# Reshaping a minibinder against centromere protein S

The surface we are looking at belongs to centromere protein S from Galdieria. It is mostly helical, with a broad spread of hydrophobic side chains and charged ones scattered around them, and a 65-residue minibinder covers it.

Here is the target: MADPPSQETDHLIEAFRYTVAKLFFQQAQKDNLQVDNKAIFVLSELLLGYIEILTTDLEAFCRHGKRTTITADDVLLCCRRNESLKEKMERFLRTVNPPPPPHSFSGKKGKNNCKSV

And here is the starting binder: QLSYASRRDILLYFIKIMLKLNGEEDEEVEEAVKRYSGSERRVLAMIVMIIVGGNDDVIDAAANA

Predicted starting complex, target first:
């Protein structure tokens, strides 16, 4: 099967590179550091490579679980060796996923849908 | 494909969070991320946290996004 249109992905990768370079350059100026453009480019390429590795691992975890959707548990598995990061992520999940609302057709999906006008 | 969507989604959400951390917004990026559900946004935010090594400013930006 032919690849999806790679032009959108190429534009997104270029936007990523630009964003990383911009933010790194701005941070270096705040710290009164001289900035080597080649060092910034290498950093952005390393980050992109890391993202590729994460994507591959998340996909593999998802496939092992016989799923097509990446879950929070898959992401927690990716940082299993970093207890500090794992704790921060678990705290984040509690913050953005508060206890379910009380007493409103508890737990039944279907038509308690997320659509709103 | 899942792998294509995940990669694209991660890059897009990374850009969103990094711009927000710098006090900026990109209209095309913000429009593109509107399609993500709350659960998808949480997962994407967690992935961005891994990429930046758990930087607290990024975590706060992700929680407010």
């Amino acid at each position: 099967m032919a690849d999806p249109p790679s032009q959108e992905t190429d534009h997104l990768i270029e936007a990523f590179r630009y964003t990383v370079a911009k933010l790194f350059f701005q941070q270096a100026q705040k710290d009164n550091l001289q900035v080597d453009n080649k060092a910034i480019f290498v950093l952005s390429e390393l980050l992109l490579g890391y993202i590729e590795i994460l994507t591959t691992d998340l996909e593999a975890f998802c496939r092992h679980g016989k799923r097509t959707t990446i879950t929070a548990d898959d992401v927690l598995l990716c940082c299993r060796r970093n207890e500090s990061l794992k704790e921060k992520m678990e705290r984040f999940l509690r913050t953005v996923n508060p206890p379910p609302p009380p007493h409103s057709f508890s737990g039944k999906k279907g038509k308690n849908n997320c659509k709103s006008v | 494909q899942l792998s294509y969507a995940s990669r694209r989604d991660i890059l897009l959400y990374f850009i969103k969070i990094m711009l927000k951390l710098n006090g900026e917004e990109d209209e095309e990026v913000e429009e593109a991320v509107k399609r993500y559900s709350g659960s998808e946004r949480r997962v994407l935010a967690m992935i961005v946290m891994i990429i930046v090594g758990g930087n607290d400013d990024v975590i706060d930006a992700a929680a407010n996004a």

The binder's first helix lies along target Leu12, Phe16 and Leu23, its third meets target Val75, Met89 and Phe92, and its fourth also reaches Phe92. Every structure and every verdict on binding here comes from computation, with nothing measured. We compare each mutant with the baseline, meaning the best design so far.

## Arg7His

The Arg7His mutant will, by prediction, keep about the affinity of the baseline. In the binder's first helix, Arg7 packs against target Glu52 and forms a salt bridge with it. Histidine gives up the bridge but touches both Glu52 and Ile51, while binder Ser6 gains a hydrogen bond to target Glu59. The gains may offset the loss, and we stay with arginine.

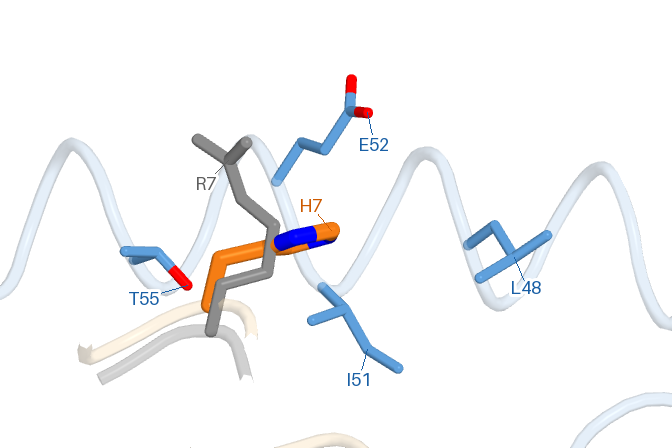
Arg7His beside target Ile51 and Glu52, with the old side chain gray, the new one orange and target residues blue. Dashes in these pictures mark polar contacts in a single prediction; the text goes by what most predictions agree on, which may be fewer bonds.

## Glu24Leu

Glu24Leu should, as modelled, bind far less tightly than the baseline. Glu24 sits in a binder loop and pairs with target Lys22. Leucine has no charge to offer that lysine, and the mutant cannot be placed reliably on the target. The charge pair probably matters, so glutamate stays.

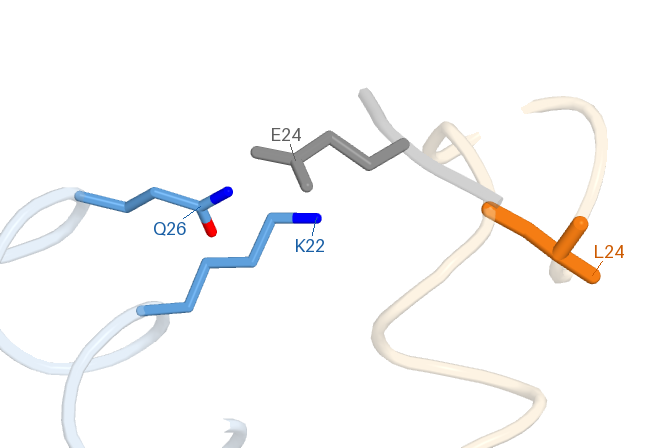
Glu24Leu with target Lys22 and Gln26.

## Leu11Pro

In predicted binding, Leu11Pro is severely impaired. Binder Leu11 rests against target Leu12 and Phe16 from the middle of the first helix. Proline removes a backbone hydrogen bond donor and tends to bend helices, so it may disturb the whole segment. No dependable complex emerges, and we keep leucine.

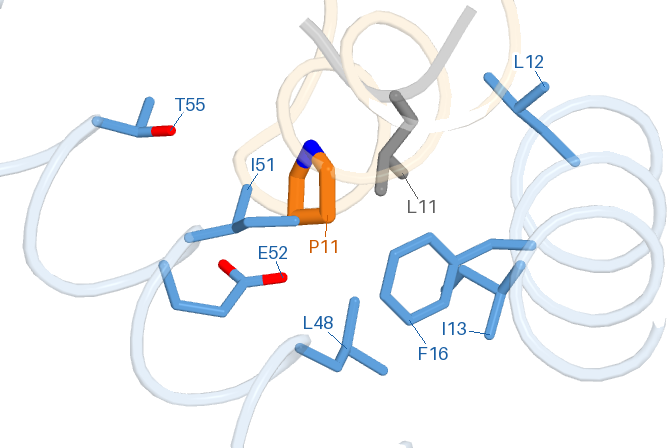
Leu11Pro laid onto the baseline pose, near target Leu12, Phe16 and Leu48.

## Arg42Glu

Against the baseline, Arg42Glu is predicted to make a better binder. Arginine, in the binder's third helix, leans on target Val96. Glutamate keeps that contact and adds a hydrogen bond to target Asn97, a plausible source of the gain. Elsewhere, binder Leu2 gains a backbone hydrogen bond with target Ile70 and binder Leu11 reaches target Leu48, though binder Ile50 leaves target Cys79. This becomes our baseline.

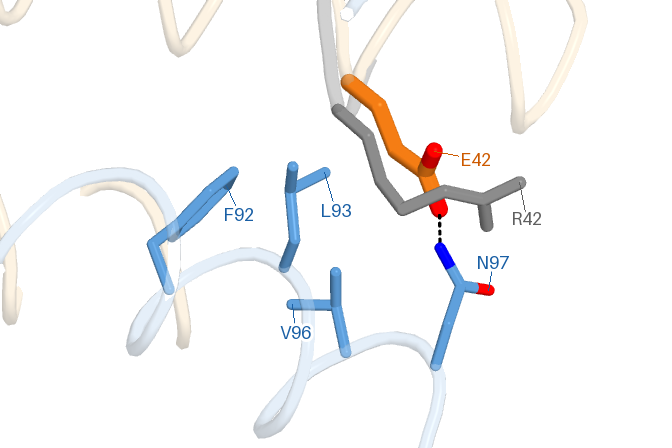
Arg42Glu with target Phe92, Leu93, Val96 and Asn97.

## Leu2Thr and Glu42Leu

With Leu2Thr and Glu42Leu, the binder is expected to lose much of its affinity. In the baseline, its loop residue Leu2 bonds to the backbone of target Ile70, and its Glu42 to target Asn97. A leucine side chain cannot make that second bond. But with two substitutions and no trustworthy structure, we cannot assign the blame, and neither is kept.

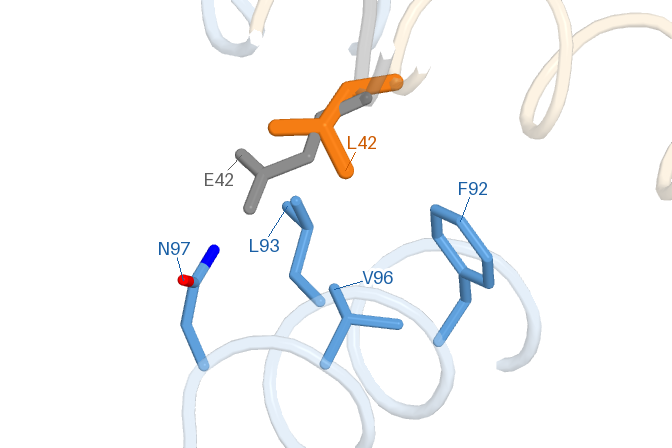
Glu42Leu laid onto the baseline pose, near target Val96 and Asn97.

## Ala63Phe

Ala63Phe should bind less tightly than the baseline, according to the prediction. Alanine in the binder's fourth helix sits against target Phe92, and phenylalanine reaches Thr95 as well. Binder Asn22 gains target Leu23, while binder Leu11 loses target Leu48. Perhaps the bulky ring shifts how the binder sits, although the contacts do not settle it. Alanine stays.

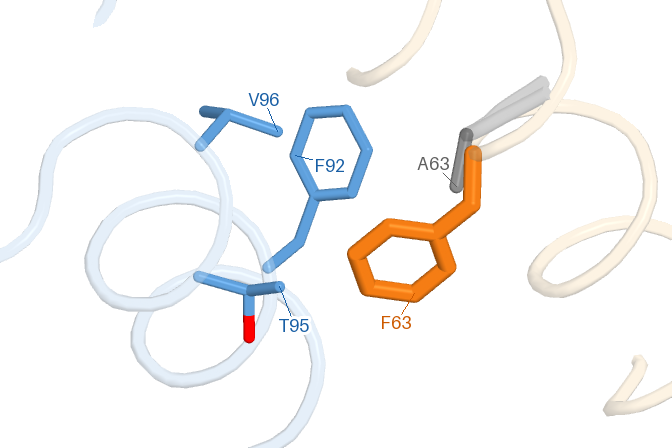
Ala63Phe with target Phe92, Thr95 and Val96.

## Phe14Leu

As for Phe14Leu, its computed binding is impaired. From the binder's first helix, Phe14 spans target Phe16 and Val20, whereas leucine reaches only Phe16. Binder Met18 picks up both of those residues, and binder Arg7 adds packing against target Glu52, yet that does not make up the difference. The aromatic ring seems to fill this space better, and we retain it.

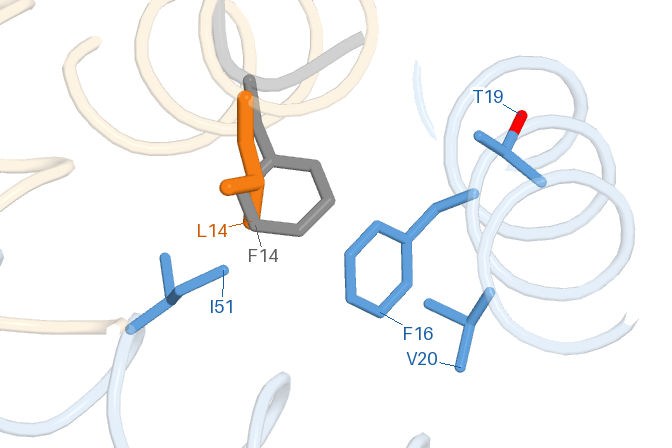
Phe14Leu with target Phe16, Thr19, Val20 and Ile51.

## Leu2Ser and Val43Ile

Compared with the baseline, Leu2Ser with Val43Ile is predicted to leave binding about unchanged. Serine loses the backbone bond to target Ile70 and only grazes Thr68. In the third helix, isoleucine keeps valine's contacts with target Ile70 and Thr71 and adds Ala72 and Val75, but binder Ile50 loses Val75. It looks like an even trade, and we adopt neither.

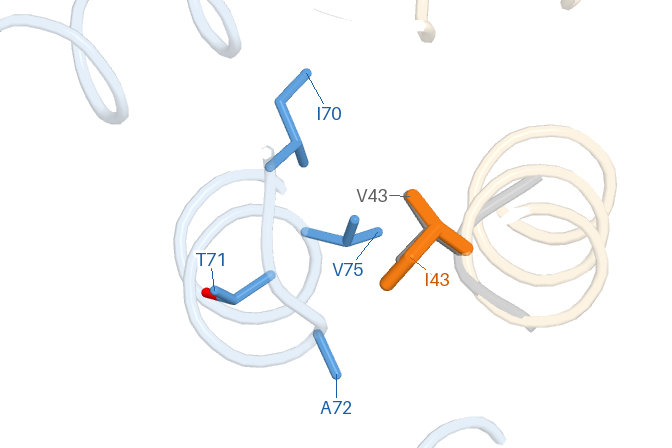
Val43Ile with target Ile70, Thr71, Ala72 and Val75.

## Leu2Met

The prediction is that Leu2Met will roughly hold the baseline's affinity. Methionine makes the same bond to target Ile70 that leucine does. That bond runs from backbone to backbone, which may be why exchanging these similar side chains matters so little. The baseline stands.

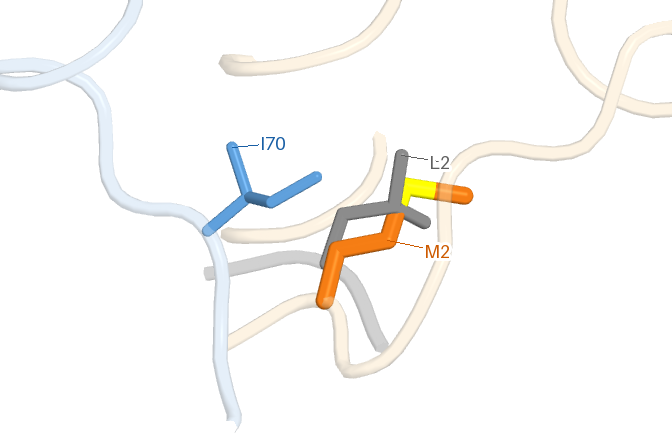
Leu2Met beside target Ile70.

## Glu24Gln and Asp57Phe

Glu24Gln with Asp57Phe should, by computation, bind much less tightly. The baseline has salt bridges from its loop residue Glu24 to target Lys22, and from Asp57 in its fourth helix to target Lys30. Both negative charges vanish here, and no convincing binding arrangement is found. That echoes Glu24Leu, though we cannot separate the two substitutions. Both acids stay.

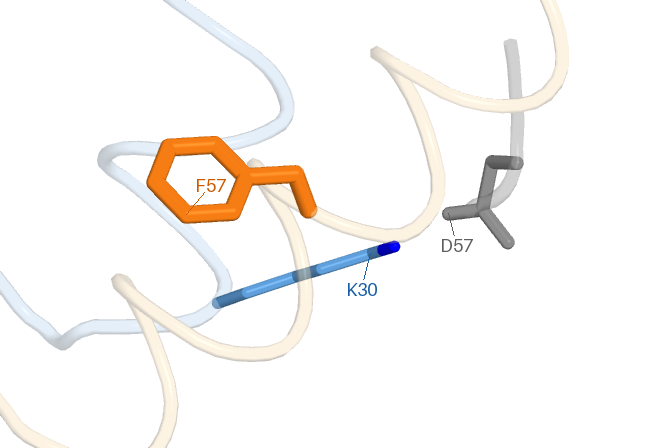
Asp57Phe laid onto the baseline pose, beside target Lys30.

## Glu42Thr

Binding-wise, Glu42Thr is predicted to be impaired. Where glutamate packs against target Val96 and bonds to Asn97, threonine merely brushes Phe92, Leu93 and Val96. Binder Leu11 also loses target Leu48. Threonine is polar but probably too short to reach Asn97, so we keep glutamate.

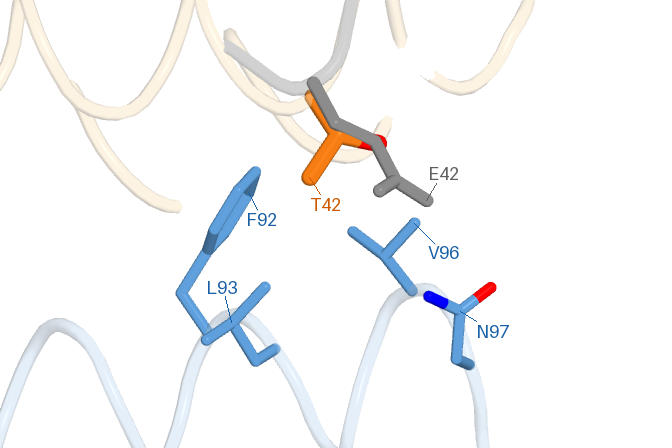
Glu42Thr with target Phe92, Leu93, Val96 and Asn97.

## Leu11Ile and Ile47Phe

Set against the baseline, Leu11Ile with Ile47Phe is predicted to give a far poorer binder. Binder Leu11 contacts target Leu12, Phe16 and Leu48, while Ile47, in the binder's third helix, contacts target Leu58 and Val75. One substitution moves a branch toward the backbone and the other adds bulk. Either could spoil a close fit, but the modelled complex is too uncertain to tell. We drop both.

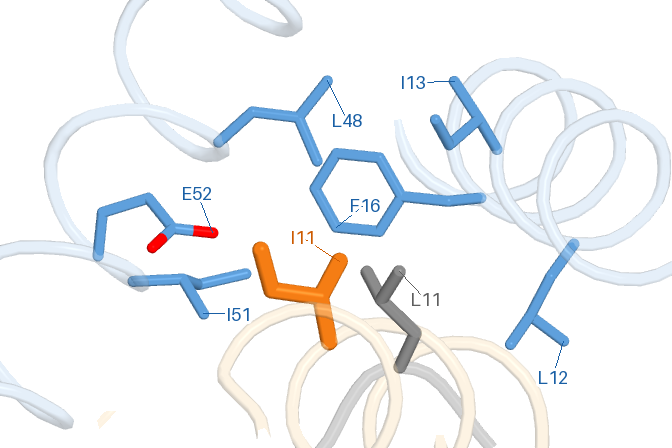
Leu11Ile laid onto the baseline pose, near target Leu12, Phe16 and Leu48.

## Gln1Asp and Tyr4Ser

The mutant carrying Gln1Asp and Tyr4Ser will lose affinity, the prediction says. In the binder's opening loop, Gln1 touches and hydrogen bonds to target Thr69, and Tyr4 skims target Glu59, Thr68 and Ile70. Neither replacement holds a lasting contact, perhaps because both are shorter. New packing of binder Asn22 on target Leu23 and binder Ile59 on target Phe92 does not compensate, and the pair is set aside.

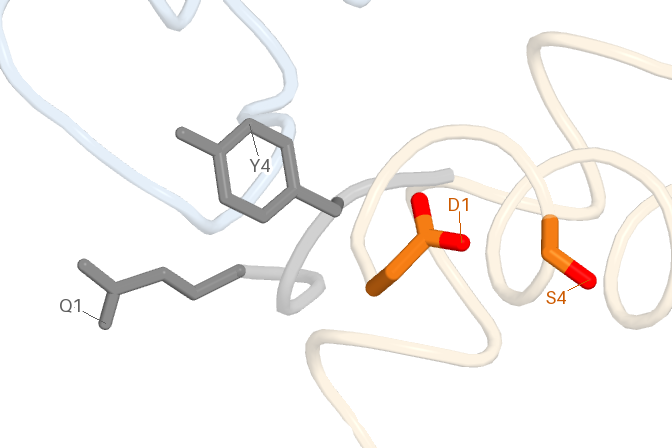
Gln1Asp and Tyr4Ser, with the old binder laid onto the new pose and no target residue near enough to draw.

## Gln1Ile and Gly54Glu

Gln1Ile with Gly54Glu is expected to bind far less tightly than the baseline. Isoleucine gives up target Thr69 for a faint touch on Thr68. In the loop after the third helix, glutamate trades glycine's backbone bond to target Lys88 for contacts with Tyr50, Asn82 and Leu85. Some packing appears elsewhere, but binder Asp56 and Ile59 also lose Lys88, and binder Ala63 loses target Phe92. Releasing that lysine may be costly, though neither substitution is tested alone. Neither goes forward.

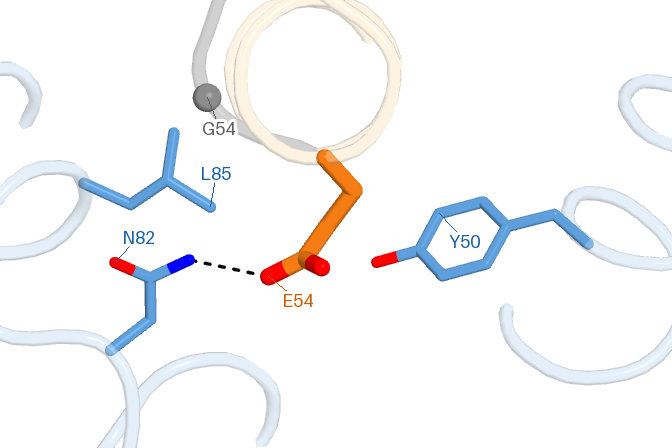
Gly54Glu near target Tyr50, Asn82 and Leu85, with the old binder laid onto the new pose.

## Leu2Pro and Met49Ile

For Leu2Pro with Met49Ile, predicted binding is greatly improved. Proline loses the backbone bond to target Ile70 and scarcely meets Thr68. Isoleucine, in the third helix, contacts target Met89 and Phe92 just as methionine does. Binder Ile50 regains target Cys79 and binder Ile59 gains target Phe92, while binder Glu42 leaves target Val96.

These modest shifts hardly explain so large a gain. Both new residues are less flexible and might steady the binder, but we cannot credit either alone. Together they enter the baseline.

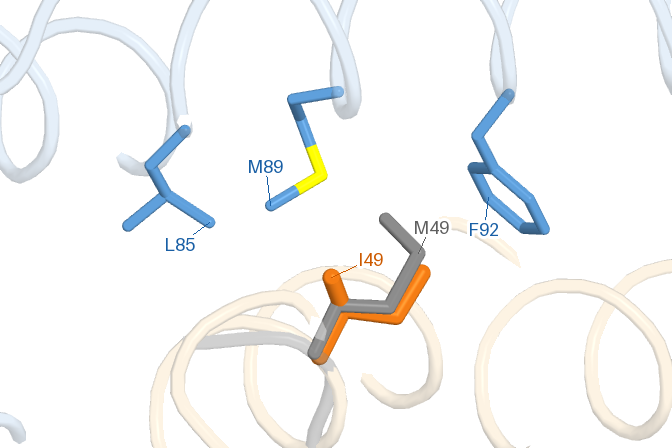
Met49Ile with target Leu85, Met89 and Phe92.

## Ile47Arg

Against this baseline, Ile47Arg is predicted to leave a much poorer binder. Binder Ile47 nestles against target Leu58 and Val75, and with arginine there is no credible placement on the target. Burying a charge among those hydrophobic side chains is the likely trouble, so isoleucine stays.

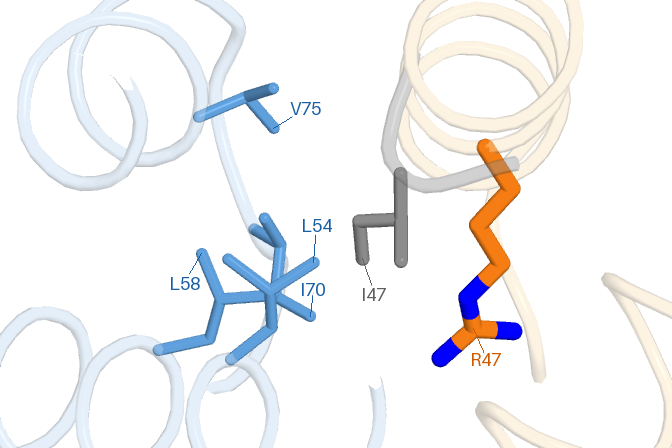
Ile47Arg with target Leu54, Leu58, Ile70 and Val75.

## What this target wants

The best design carries Leu2Pro, Arg42Glu and Met49Ile. Its interface is modelled with confidence, and it is predicted to bind far better than the start.

Here is its sequence: QPSYASRRDILLYFIKIMLKLNGEEDEEVEEAVKRYSGSEREVLAMIVIIIVGGNDDVIDAAANA

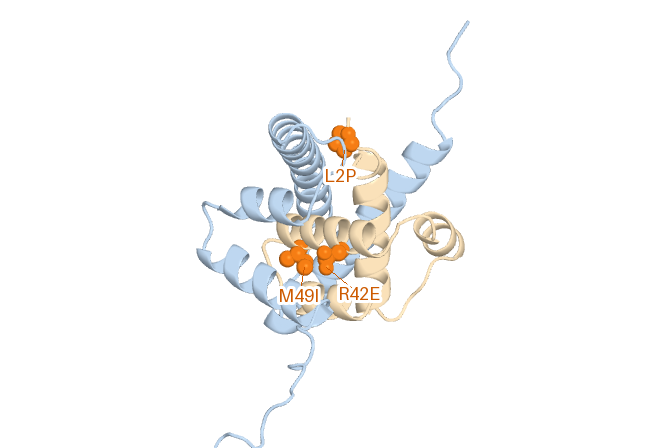
The whole final complex, with the target pale blue, the binder pale orange, and Leu2Pro, Arg42Glu and Met49Ile as orange spheres.

The predictions favor closely fitted hydrophobic faces. On the binder's first helix, that means leucine at 11 and an aromatic ring at 14, both against target Phe16. On the third, it means isoleucine at 47, near Met46 and Ile50, which make broad contacts but go untested. They also favor proline at 2 paired with isoleucine at 49, and alanine over phenylalanine at 63.

Around that core, they favor acidic binder residues: Glu24 for target Lys22, Glu42 for target Asn97 and, less certainly, Asp57 for target Lys30. The binder's contacts with target Thr69 and Lys88 also look worth preserving, although that evidence comes from paired substitutions. What the predictions tell us to avoid is proline within the first helix, a positive charge at 47, and the loss of the acid at 24.